# An antibody Fv against an Actinoplanes adenylate cyclase

The surface covered by this Fv comprised the end of a helix, the loop following it, and neighbouring loops and strands of an adenylate cyclase from Actinoplanes.

Target sequence: MQRIEVTEDGFTLTVVEEARYSVFGNEVYPRRTSVTEQPWDDIYRIRLTKVDWWPEEPPRICLEVDLTYGEYFEVTEDAEGFGEAVAEICRQVGVPVPDWTAVPDGGLEIL

Starting Fv: VH: QVQLQQSGAELMKPGASVKISCKATGYTSKISFFEWVKQRPGHGLEWIGEILPLNGVTHYNEKFKGKATFTADKSSNTAYMQLSSLTSEDSAVYYCARKEPGYDTIEYYWGQGTSVTVSS VL: DIKMTQSPSSMYASLGERVTITCKASQDISSWLNWFQQKPGKSPKTLIYRASNLADGVPSRFSGSGSGQDYSLTISSLEYEDMGIYYCLQSYKRPYTFGSGTKLEIK

Computed backbone of the complex, before any changes:
């Protein structure tokens, strides 16, 4: 499970991996929570991108966040709060919320 | 809420450069832009471009690339526009503005304007 | 670039008259249109944002309407203080573009 939350200072990405158990009830992999806080200061571009992994499945929308040092994050539309996060970023920048179904191949620039 | 204070009028000679400042006070969103607008006497308004003071991201109207250069100081929430190689066509009032988010819309707040006069 | 066609370029109107100014965009701008009033020697003042929202402190005789490509500013009953130049601005797509302006005078 992934969750994204936008604040005045940036965004927070929370990743929760659920515990897994063997067929005999032994814990094989513990529940793990990791939190990434990404300030606006290090971000130079934010785009909506569209990826088409499989020809028989609808394309998936990703929020691509480029960092000033060449690193980047991709947050998929499956993340909790994805739509609200995109809307809040657009509100803070002062641009319209884009039509997700019309995202071009080169992506749609928000920031 | 937000108030924008621009630097004073400038009288310049052709070929010189000028730098105009715009300081924001009051609440501003961290990822909203300073906008720059040109108004010549008897002409309308033209968008020059914008700068994000947080990290220096800029967008220029293609018409003004090479004429205008934006910088900003995050700590003082101040934007700067430099105009180079001045000609009489650069004589204008220059405004800064900010698009600040409201409930579900964006409202513009304007500086008082800076008059630049280029005399030959 | 999105072209904003504003009309009329100038007009005379009587006190109490209903006044309408229009802007047509060269493409759909999804109601990301602003209206400004500028009086001589002053900076622009926001009247309407996002096509129909009245800015703080603007008299209720001002209203905005429209969608898609076609937008209007209406003054329901003209007052002497409404003289000035009116501009529309699309803030949908960079570069942002203004209409050419409408000079409103009282006869």
């Amino acid at each position: 499970m992934q969750r994204i939350e936008v604040t005045e200072d940036g965004f927070t990405l929370t990743v929760v991996e659920e515990a897994r158990y063997s067929v005999f009830g032994n814990e094989v992999y513990p529940r793990r929570t990791s939190v990434t806080e990404q300030p606006w200061d290090d971000i130079y571009r934010i785009r909506l991108t569209k990826v088409d992994w499989w020809p028989e499945e609808p394309p998936r929308i990703c929020l691509e966040v480029d960092l000033t040092y060449g690193e980047y994050f991709e947050v998929t539309e499956d993340a909790e709060g994805f739509g609200e996060a995109v809307a809040e970023i657009c509100r803070q920048v002062g641009v319209p919320v884009p039509d997700w179904t019309a995202v071009p191949d080169g992506g749609l620039e928000i920031l | 809420q937000v108030q924008l204070q621009q630097s004073g009028a400038e009288l310049m000679k052709p070929g010189a450069s000028v730098k105009i400042s715009c300081k924001a006070t009051g609440y501003t969103s961290k990822i909203s832009f300073f906008e720059w607008v040109k108004q010549r006497p008897g002409h309308g308004l033209e968008w020059i471009g914008e700068i994000l003071p947080l990290n220096g991201v800029t967008h220029y109207n293609e018409k003004f690339k090479g004429k205008a250069t934006f910088t900003a100081d995050k700590s003082s929430n101040t934007a700067y526009m430099q105009l180079s190689s001045l000609t009489s066509e650069d004589s204008a009032v220059y405004y800064c503005a900010r698009k600040e988010p409201g409930y579900d819309t964006i409202e513009y707040y304007w500086g008082q304007g800076t008059s630049v006069t280029v005399s030959s | 670039d999105i072209k904003m066609t504003q009309s009329p370029s100038s007009m005379y109107a009587s006190l109490g008259e209903r006044v309408t100014i229009t802007c047509k965009a060269s493409q759909d701008i999804s109601s990301w249109l602003n209206w400004f009033q500028q009086k001589p020697g002053k900076s622009p003042k926001t009247l309407i944002y996002r096509a129909s929202n009245l800015a703080d402190g603007v008299p209720s005789r001002f209203s905005g309407s429209g969608s898609g490509q076609d937008y209007s500013l209406t003054i329901s009953s003209l007052e002497y203080e409404d003289m000035g130049i009116y501009y529309c601005l699309q803030s949908y797509k960079r570069p942002y573009t203004f209409g050419s302006g409408t000079k409103l005078e009282i006869k």

Numbering is sequential along each chain; binder residues are marked VH or VL, and unmarked residues belong to the target. All structures, and all judgements of whether binding rose, fell or held, were computed rather than measured.

At the outset, CDR-H1 lay against Trp40 and the helix residues Gln92 and Val93, and CDR-H2 reached from Trp40 to Tyr44. CDR-H3 met Arg91 and Gly94, while VL covered Val95 and Pro96. Each design was compared with the parent sequence, meaning the best one up to that point.

## The helix end and the following loop

Of the parent sequence and VH p.Ile31Arg + VL p.Tyr96Phe, the better predicted binder was the parent. VH Ile31 had packed against Trp40, Gln92 and Val93, while VL Tyr96 in CDR-L3 only grazed Val95. The variant could not be placed reliably. A charge may suit that largely nonpolar patch poorly, although the two mutations were not separated.

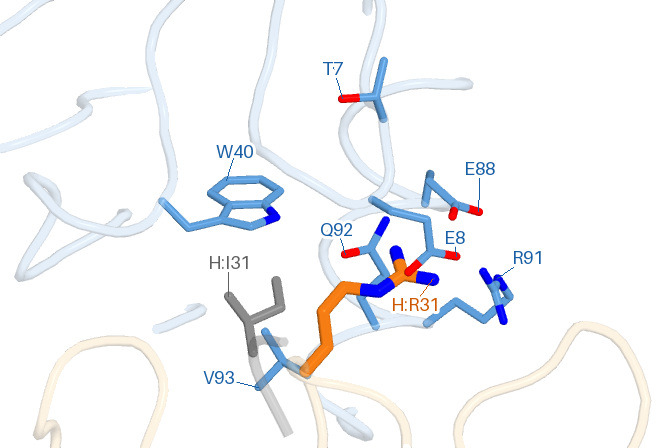
VH p.Ile31Arg overlaid on the parent pose near Trp40, Gln92 and Val93, with the old side chain gray, the new one orange and target residues blue. These views use one predicted model apiece and draw its polar contacts as dashes; the description keeps to bonds found in a majority of the models.

Under VH p.Ser32Ala + p.Ile106Gly, predicted affinity held about steady, and the parent was retained. VH Ser32 had brushed Gln92 and Val93, and VH Ile106 in CDR-H3 had rested on Gly94. Neither replacement kept a consistent contact, and VH Pro101 left Arg91, suggesting that these contacts contributed little here.

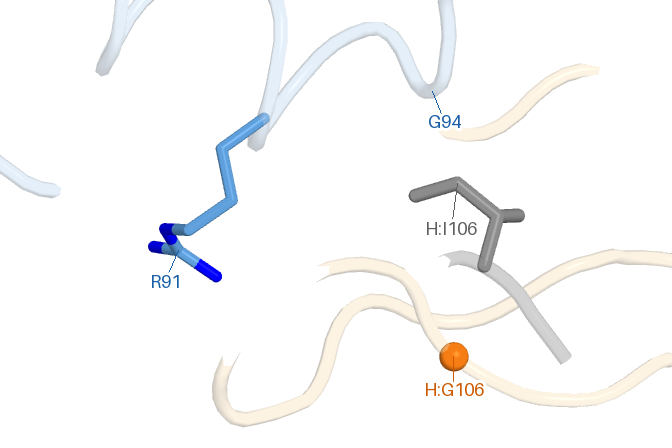
VH p.Ile106Gly with Arg91 and Gly94.

VH p.Tyr27Asn + VL p.Trp32Val, compared with the parent sequence, was predicted to reduce affinity. VH Tyr27 in CDR-H1 had been only just in reach of Glu8, whereas VL Trp32 in CDR-L1 lay over Val95 and Pro96. No dependable pose emerged. Valine probably could not cover that nonpolar loop as the broad indole had, though either lost ring could have mattered.

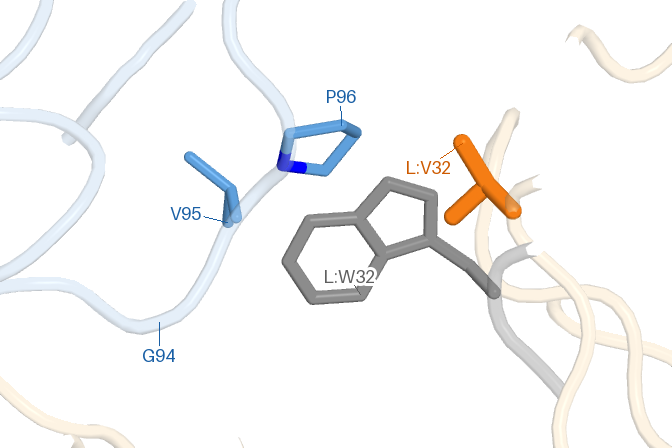
VL p.Trp32Val with Gly94, Val95 and Pro96.

Between the parent sequence and VH p.Ile31Leu + p.Thr105Ser, the variant was by far the better predicted binder, and it became the parent. VH Leu31 met the same Trp40, Gln92 and Val93 as isoleucine had. VH position 105 in CDR-H3 made no lasting contact before or after, and VH Phe33 lost its packing on Val93. The contacts did not explain the gain; leucine, branching farther from the backbone, may have fitted better.

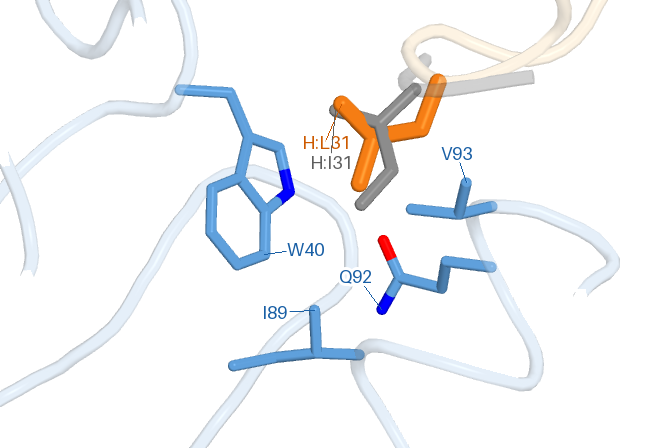
VH p.Ile31Leu with Trp40, Ile89, Gln92 and Val93.

With VH p.Ile106Tyr + VL p.Tyr96Ile, computed affinity went down sharply. VH Tyr106 kept the contact with Gly94 and added Arg91, while VL Ile96 lost the light touch on Val95. The extra contact brought no net benefit. The bulky ring may have crowded the helix end, or removing VL Tyr96 may have disturbed the neighbouring loops.

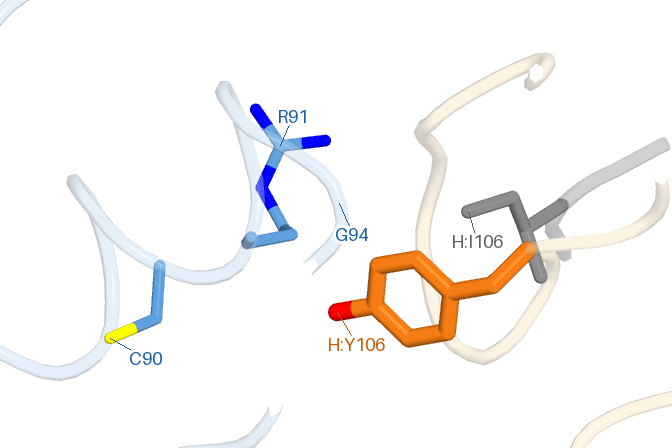
VH p.Ile106Tyr with Cys90, Arg91 and Gly94.

## Around Trp40 and Leu111

Relative to the parent sequence, VH p.Lys30His + p.Leu31Tyr was predicted to reduce affinity greatly. VH Lys30 had formed a salt bridge with Asp9, next to VH Leu31 on its patch. The variant's position was uncertain. Histidine is shorter than lysine and mostly uncharged, and tyrosine may have been too large to sit between Trp40 and the helix.

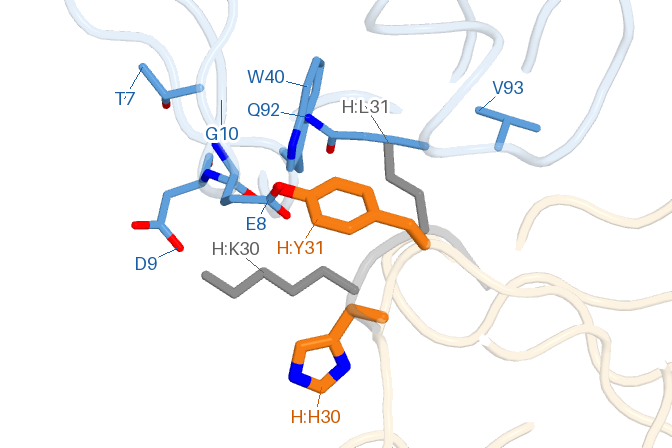
VH p.Leu31Tyr + p.Lys30His overlaid on the parent pose near Asp9, Trp40, Gln92 and Val93.

Of the parent sequence and VH p.Leu31Ile + p.Leu54Arg + p.Val57Leu + p.Ile106Arg, the parent was predicted to bind much better. In CDR-H2, VH Leu54 had packed on Trp40 and Asp41, and VH Val57 on Tyr44. The design altered four packing residues at once and yielded no trustworthy pose. VH Arg106 might have been repelled by Arg91, but no single mutation could be blamed.

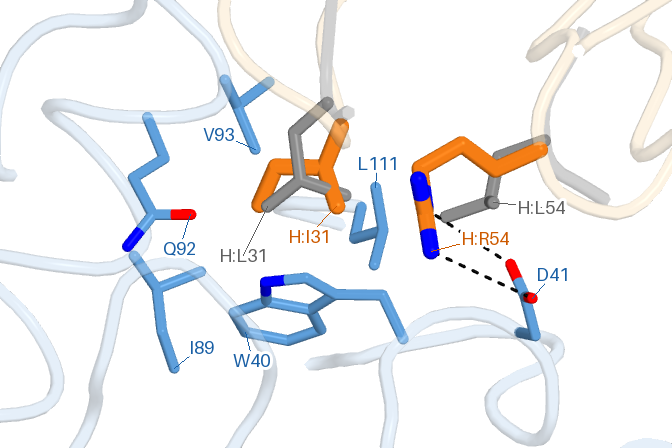
VH p.Leu31Ile + p.Leu54Arg with Trp40, Asp41, Gln92 and Val93.

Under VH p.Phe33Leu + p.Leu52Tyr + VL p.Ser91Thr + p.Arg94Gly, expected affinity fell steeply. VH Phe33 and VH Leu52 had both pressed against Leu111. In CDR-L3, VL Ser91 had skimmed Pro96, and VL Arg94 had skimmed Val93, Val95 and Ile110. The binding arrangement was left unresolved. Reshaping both partners of Leu111 may have spoiled their fit, and glycine may have loosened CDR-L3.

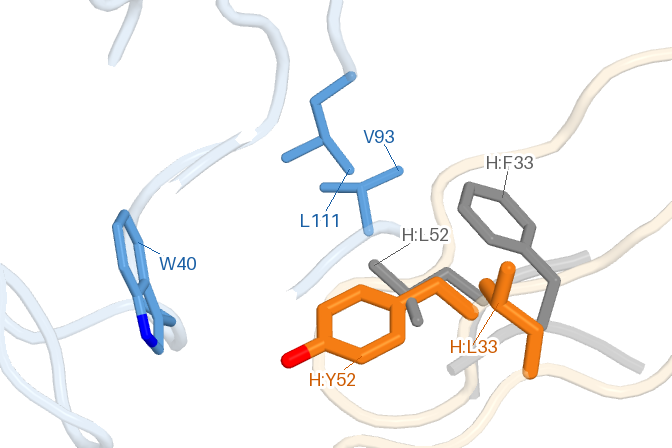
VH p.Leu52Tyr + p.Phe33Leu overlaid on the parent pose near Trp40, Val93 and Leu111.

VH p.Leu31Glu + p.Ile106Leu was predicted to bind far more weakly than the parent sequence. Both positions had supplied nonpolar packing, and the variant found no convincing placement. Burying a carboxylate against Trp40 and Val93 would be costly, so it seemed a likelier cause than the conservative exchange beside Gly94.

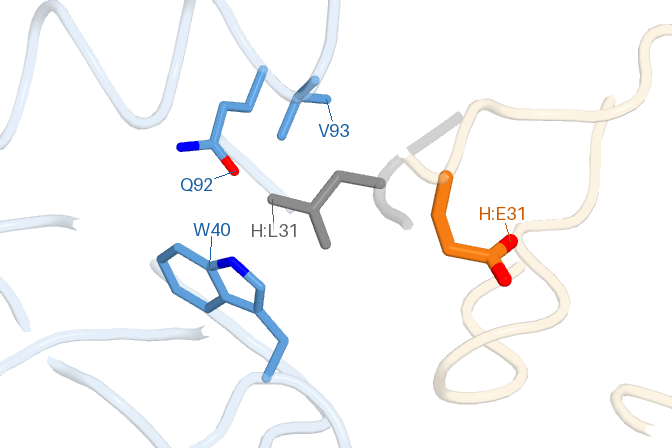
VH p.Leu31Glu overlaid on the parent pose near Trp40, Gln92 and Val93.

## The rim from Arg91 to Pro96

Of the parent sequence and VH p.Pro53Ala + p.Gly102Ala + VL p.Ser91Asn + p.Arg94Lys, the better predicted binder was the variant, which was carried forward. VH position 53 in CDR-H2 had no stable contact either way. In CDR-H3, the backbone hydrogen bond from VH Gly102 to Arg91 gave way to a marginal contact. VL Asn91 drew away from Pro96, and VL Lys94 grazed only Val95.

Elsewhere, VH Asn55 gained a hydrogen bond to the Tyr44 backbone, while VH Val57 left Tyr44. The salt bridges from VH Lys30 to Asp9 and from framework VH Lys74 to Asp41 disappeared. These mostly lost contacts did not account for the improvement, which may have reflected altered loop shapes.

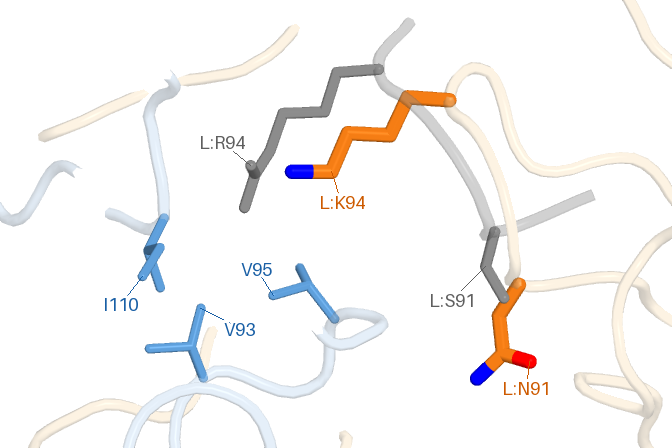
VL p.Arg94Lys + p.Ser91Asn with Val93, Val95 and Ile110.

With VH p.Pro101Ile + VL p.Tyr92Asp, modelled affinity dropped substantially. VH Pro101 had packed on Gln92 in this parent; isoleucine met Arg91 instead, and VH Ile106 came off Gly94. VL Tyr92 in CDR-L3 had covered Pro96, which aspartate hardly reached. Losing proline's rigidity and losing the aromatic cover were both plausible causes.

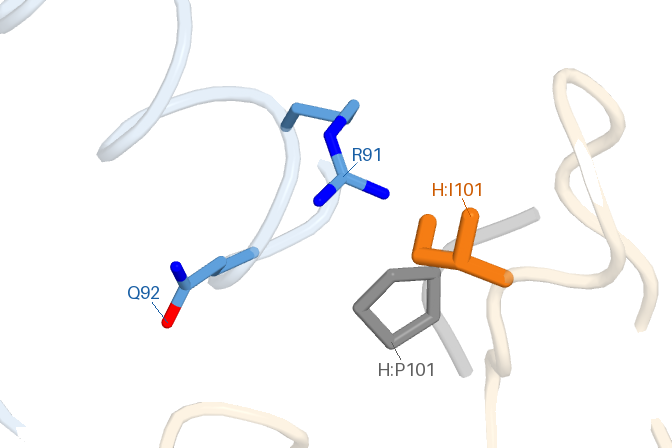
VH p.Pro101Ile with Arg91 and Gln92.

## CDR-H2 and CDR-H1 between Tyr44 and the helix

VH p.Leu52Trp + p.Ile106Val, compared with the parent sequence, was predicted to enhance affinity and became the new parent. VH Trp52 kept the contact with Leu111 and extended to Ile43 and Tyr44. VH Val106 still rested on Gly94, and VH Lys30 regained its salt bridge with Asp9. The indole's wider nonpolar reach was the likeliest benefit, though it was not tested alone. Tyrosine at VH 52 had fared badly, but with three other mutations present.

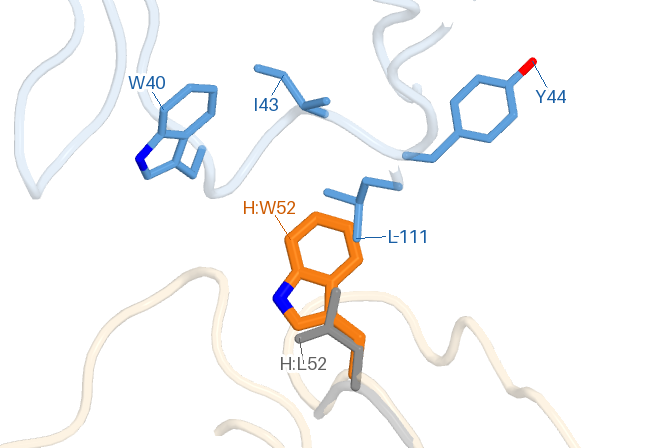
VH p.Leu52Trp with Trp40, Ile43, Tyr44 and Leu111.

Between the parent sequence and VH p.Ser32Asn + p.Tyr103Arg + p.Asp104Ile + VL p.Lys94Ala, the parent was much the better predicted binder. VH Asn32 turned a faint contact with Gln92 into hydrogen bonds to the Gln92 and Val93 backbone. However, VH Phe33 lost the packing on Val93 that it had recovered in this parent. VH Arg103 grazed Arg91 as tyrosine had, while VH Ile104 and VL Ala94 lost slight contacts with Arg91 and Val95, respectively. Adding a positive charge and removing a negative one near Arg91 may have outweighed the new bonds.

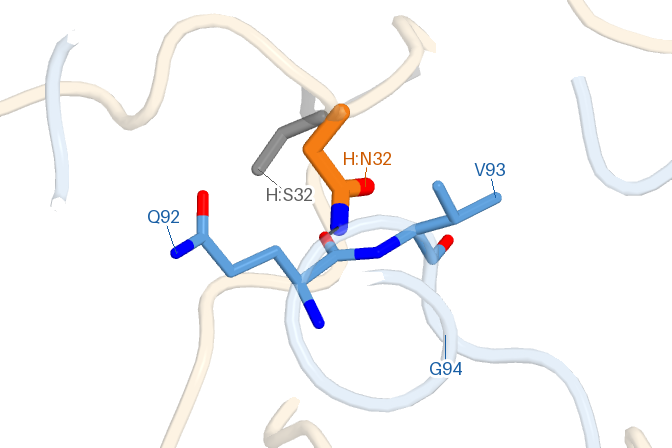
VH p.Ser32Asn with Gln92, Val93 and Gly94.

Under VH p.Tyr27Arg + p.Leu31Val, predicted affinity went down. VH Tyr27 had by then formed a hydrogen bond with Glu8, and arginine made no steady contact despite its complementary charge. VH Val31 kept leucine's three partners, but the pairings of VH Lys30 with Asp9, VH Phe33 with Val93 and VH Trp52 with Ile43 were lost. The shorter side chain may have seated CDR-H1 differently.

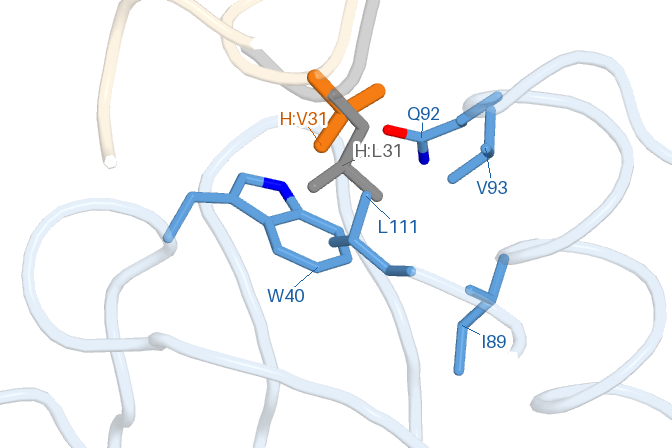
VH p.Leu31Val with Trp40, Gln92, Val93 and Leu111.

Against the parent sequence, VH p.Lys30Thr + p.Leu31Ile + p.Trp52Leu + p.Leu54Phe was predicted to reduce affinity severely. VH Thr30 still packed on Trp40 but lacked lysine's salt bridges to Asp9 and Asp41. VH Ile31 met the usual three residues, VH Leu52 reached only Leu111, and VH Phe54 kept Asp41 but lost Trp40. Charge pairing and nonpolar coverage thus shrank together, which probably explained the decline.

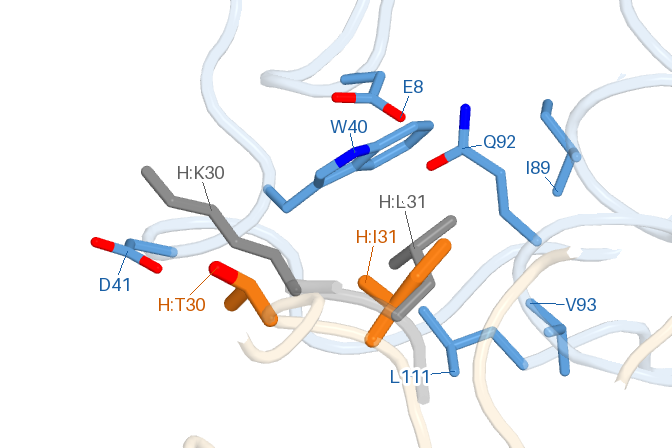
VH p.Leu31Ile + p.Lys30Thr with Trp40, Asp41, Gln92 and Val93.

## The interface as a whole

The best design carried VH p.Ile31Leu + p.Leu52Trp + p.Pro53Ala + p.Gly102Ala + p.Thr105Ser + p.Ile106Val + VL p.Ser91Asn + p.Arg94Lys. It was predicted to bind far better than the starting Fv, with a confidently modelled interface.

Final Fv: VH: QVQLQQSGAELMKPGASVKISCKATGYTSKLSFFEWVKQRPGHGLEWIGEIWALNGVTHYNEKFKGKATFTADKSSNTAYMQLSSLTSEDSAVYYCARKEPAYDSVEYYWGQGTSVTVSS VL: DIKMTQSPSSMYASLGERVTITCKASQDISSWLNWFQQKPGKSPKTLIYRASNLADGVPSRFSGSGSGQDYSLTISSLEYEDMGIYYCLQNYKKPYTFGSGTKLEIK

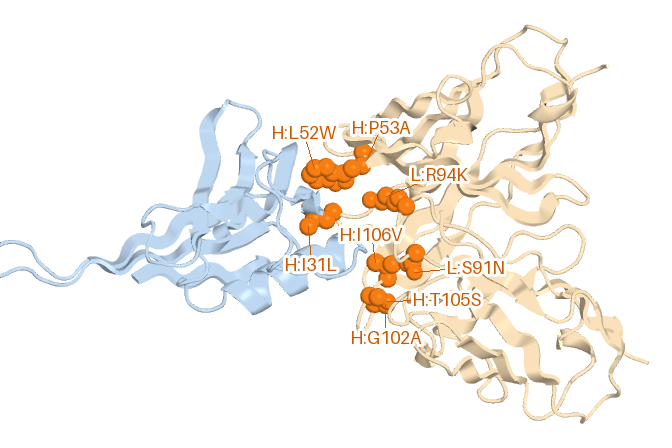
The final complex, with the target pale blue, the binder pale orange and side chains that differ from the start as orange spheres.

The predictions favored a close-fitting nonpolar centre, although every mutation was assessed in combination with others. Leucine was preferred at VH 31 against Trp40, Gln92 and Val93. Beside it, VH Trp52 spanned Ile43, Tyr44 and Leu111, VH Phe33 covered Val93 and Leu111, and VH Leu54 met Trp40. The loop from Gly94 to Pro96 was best matched by aromatics at VL 32 and VL 92, with a compact residue at VH 106 and proline at VH 101 against the helix.

Around the edge, the favored polar partners were VH Lys30 for Asp9 and Asp41, VH Tyr27 for Glu8, and VH Asn55 for the Ile43 backbone. The predictions argued against charged, aromatic or beta-branched residues at VH 31, large ones at VH 106, added positive charge near Arg91, and shrinking the aromatics that covered the target's nonpolar surface.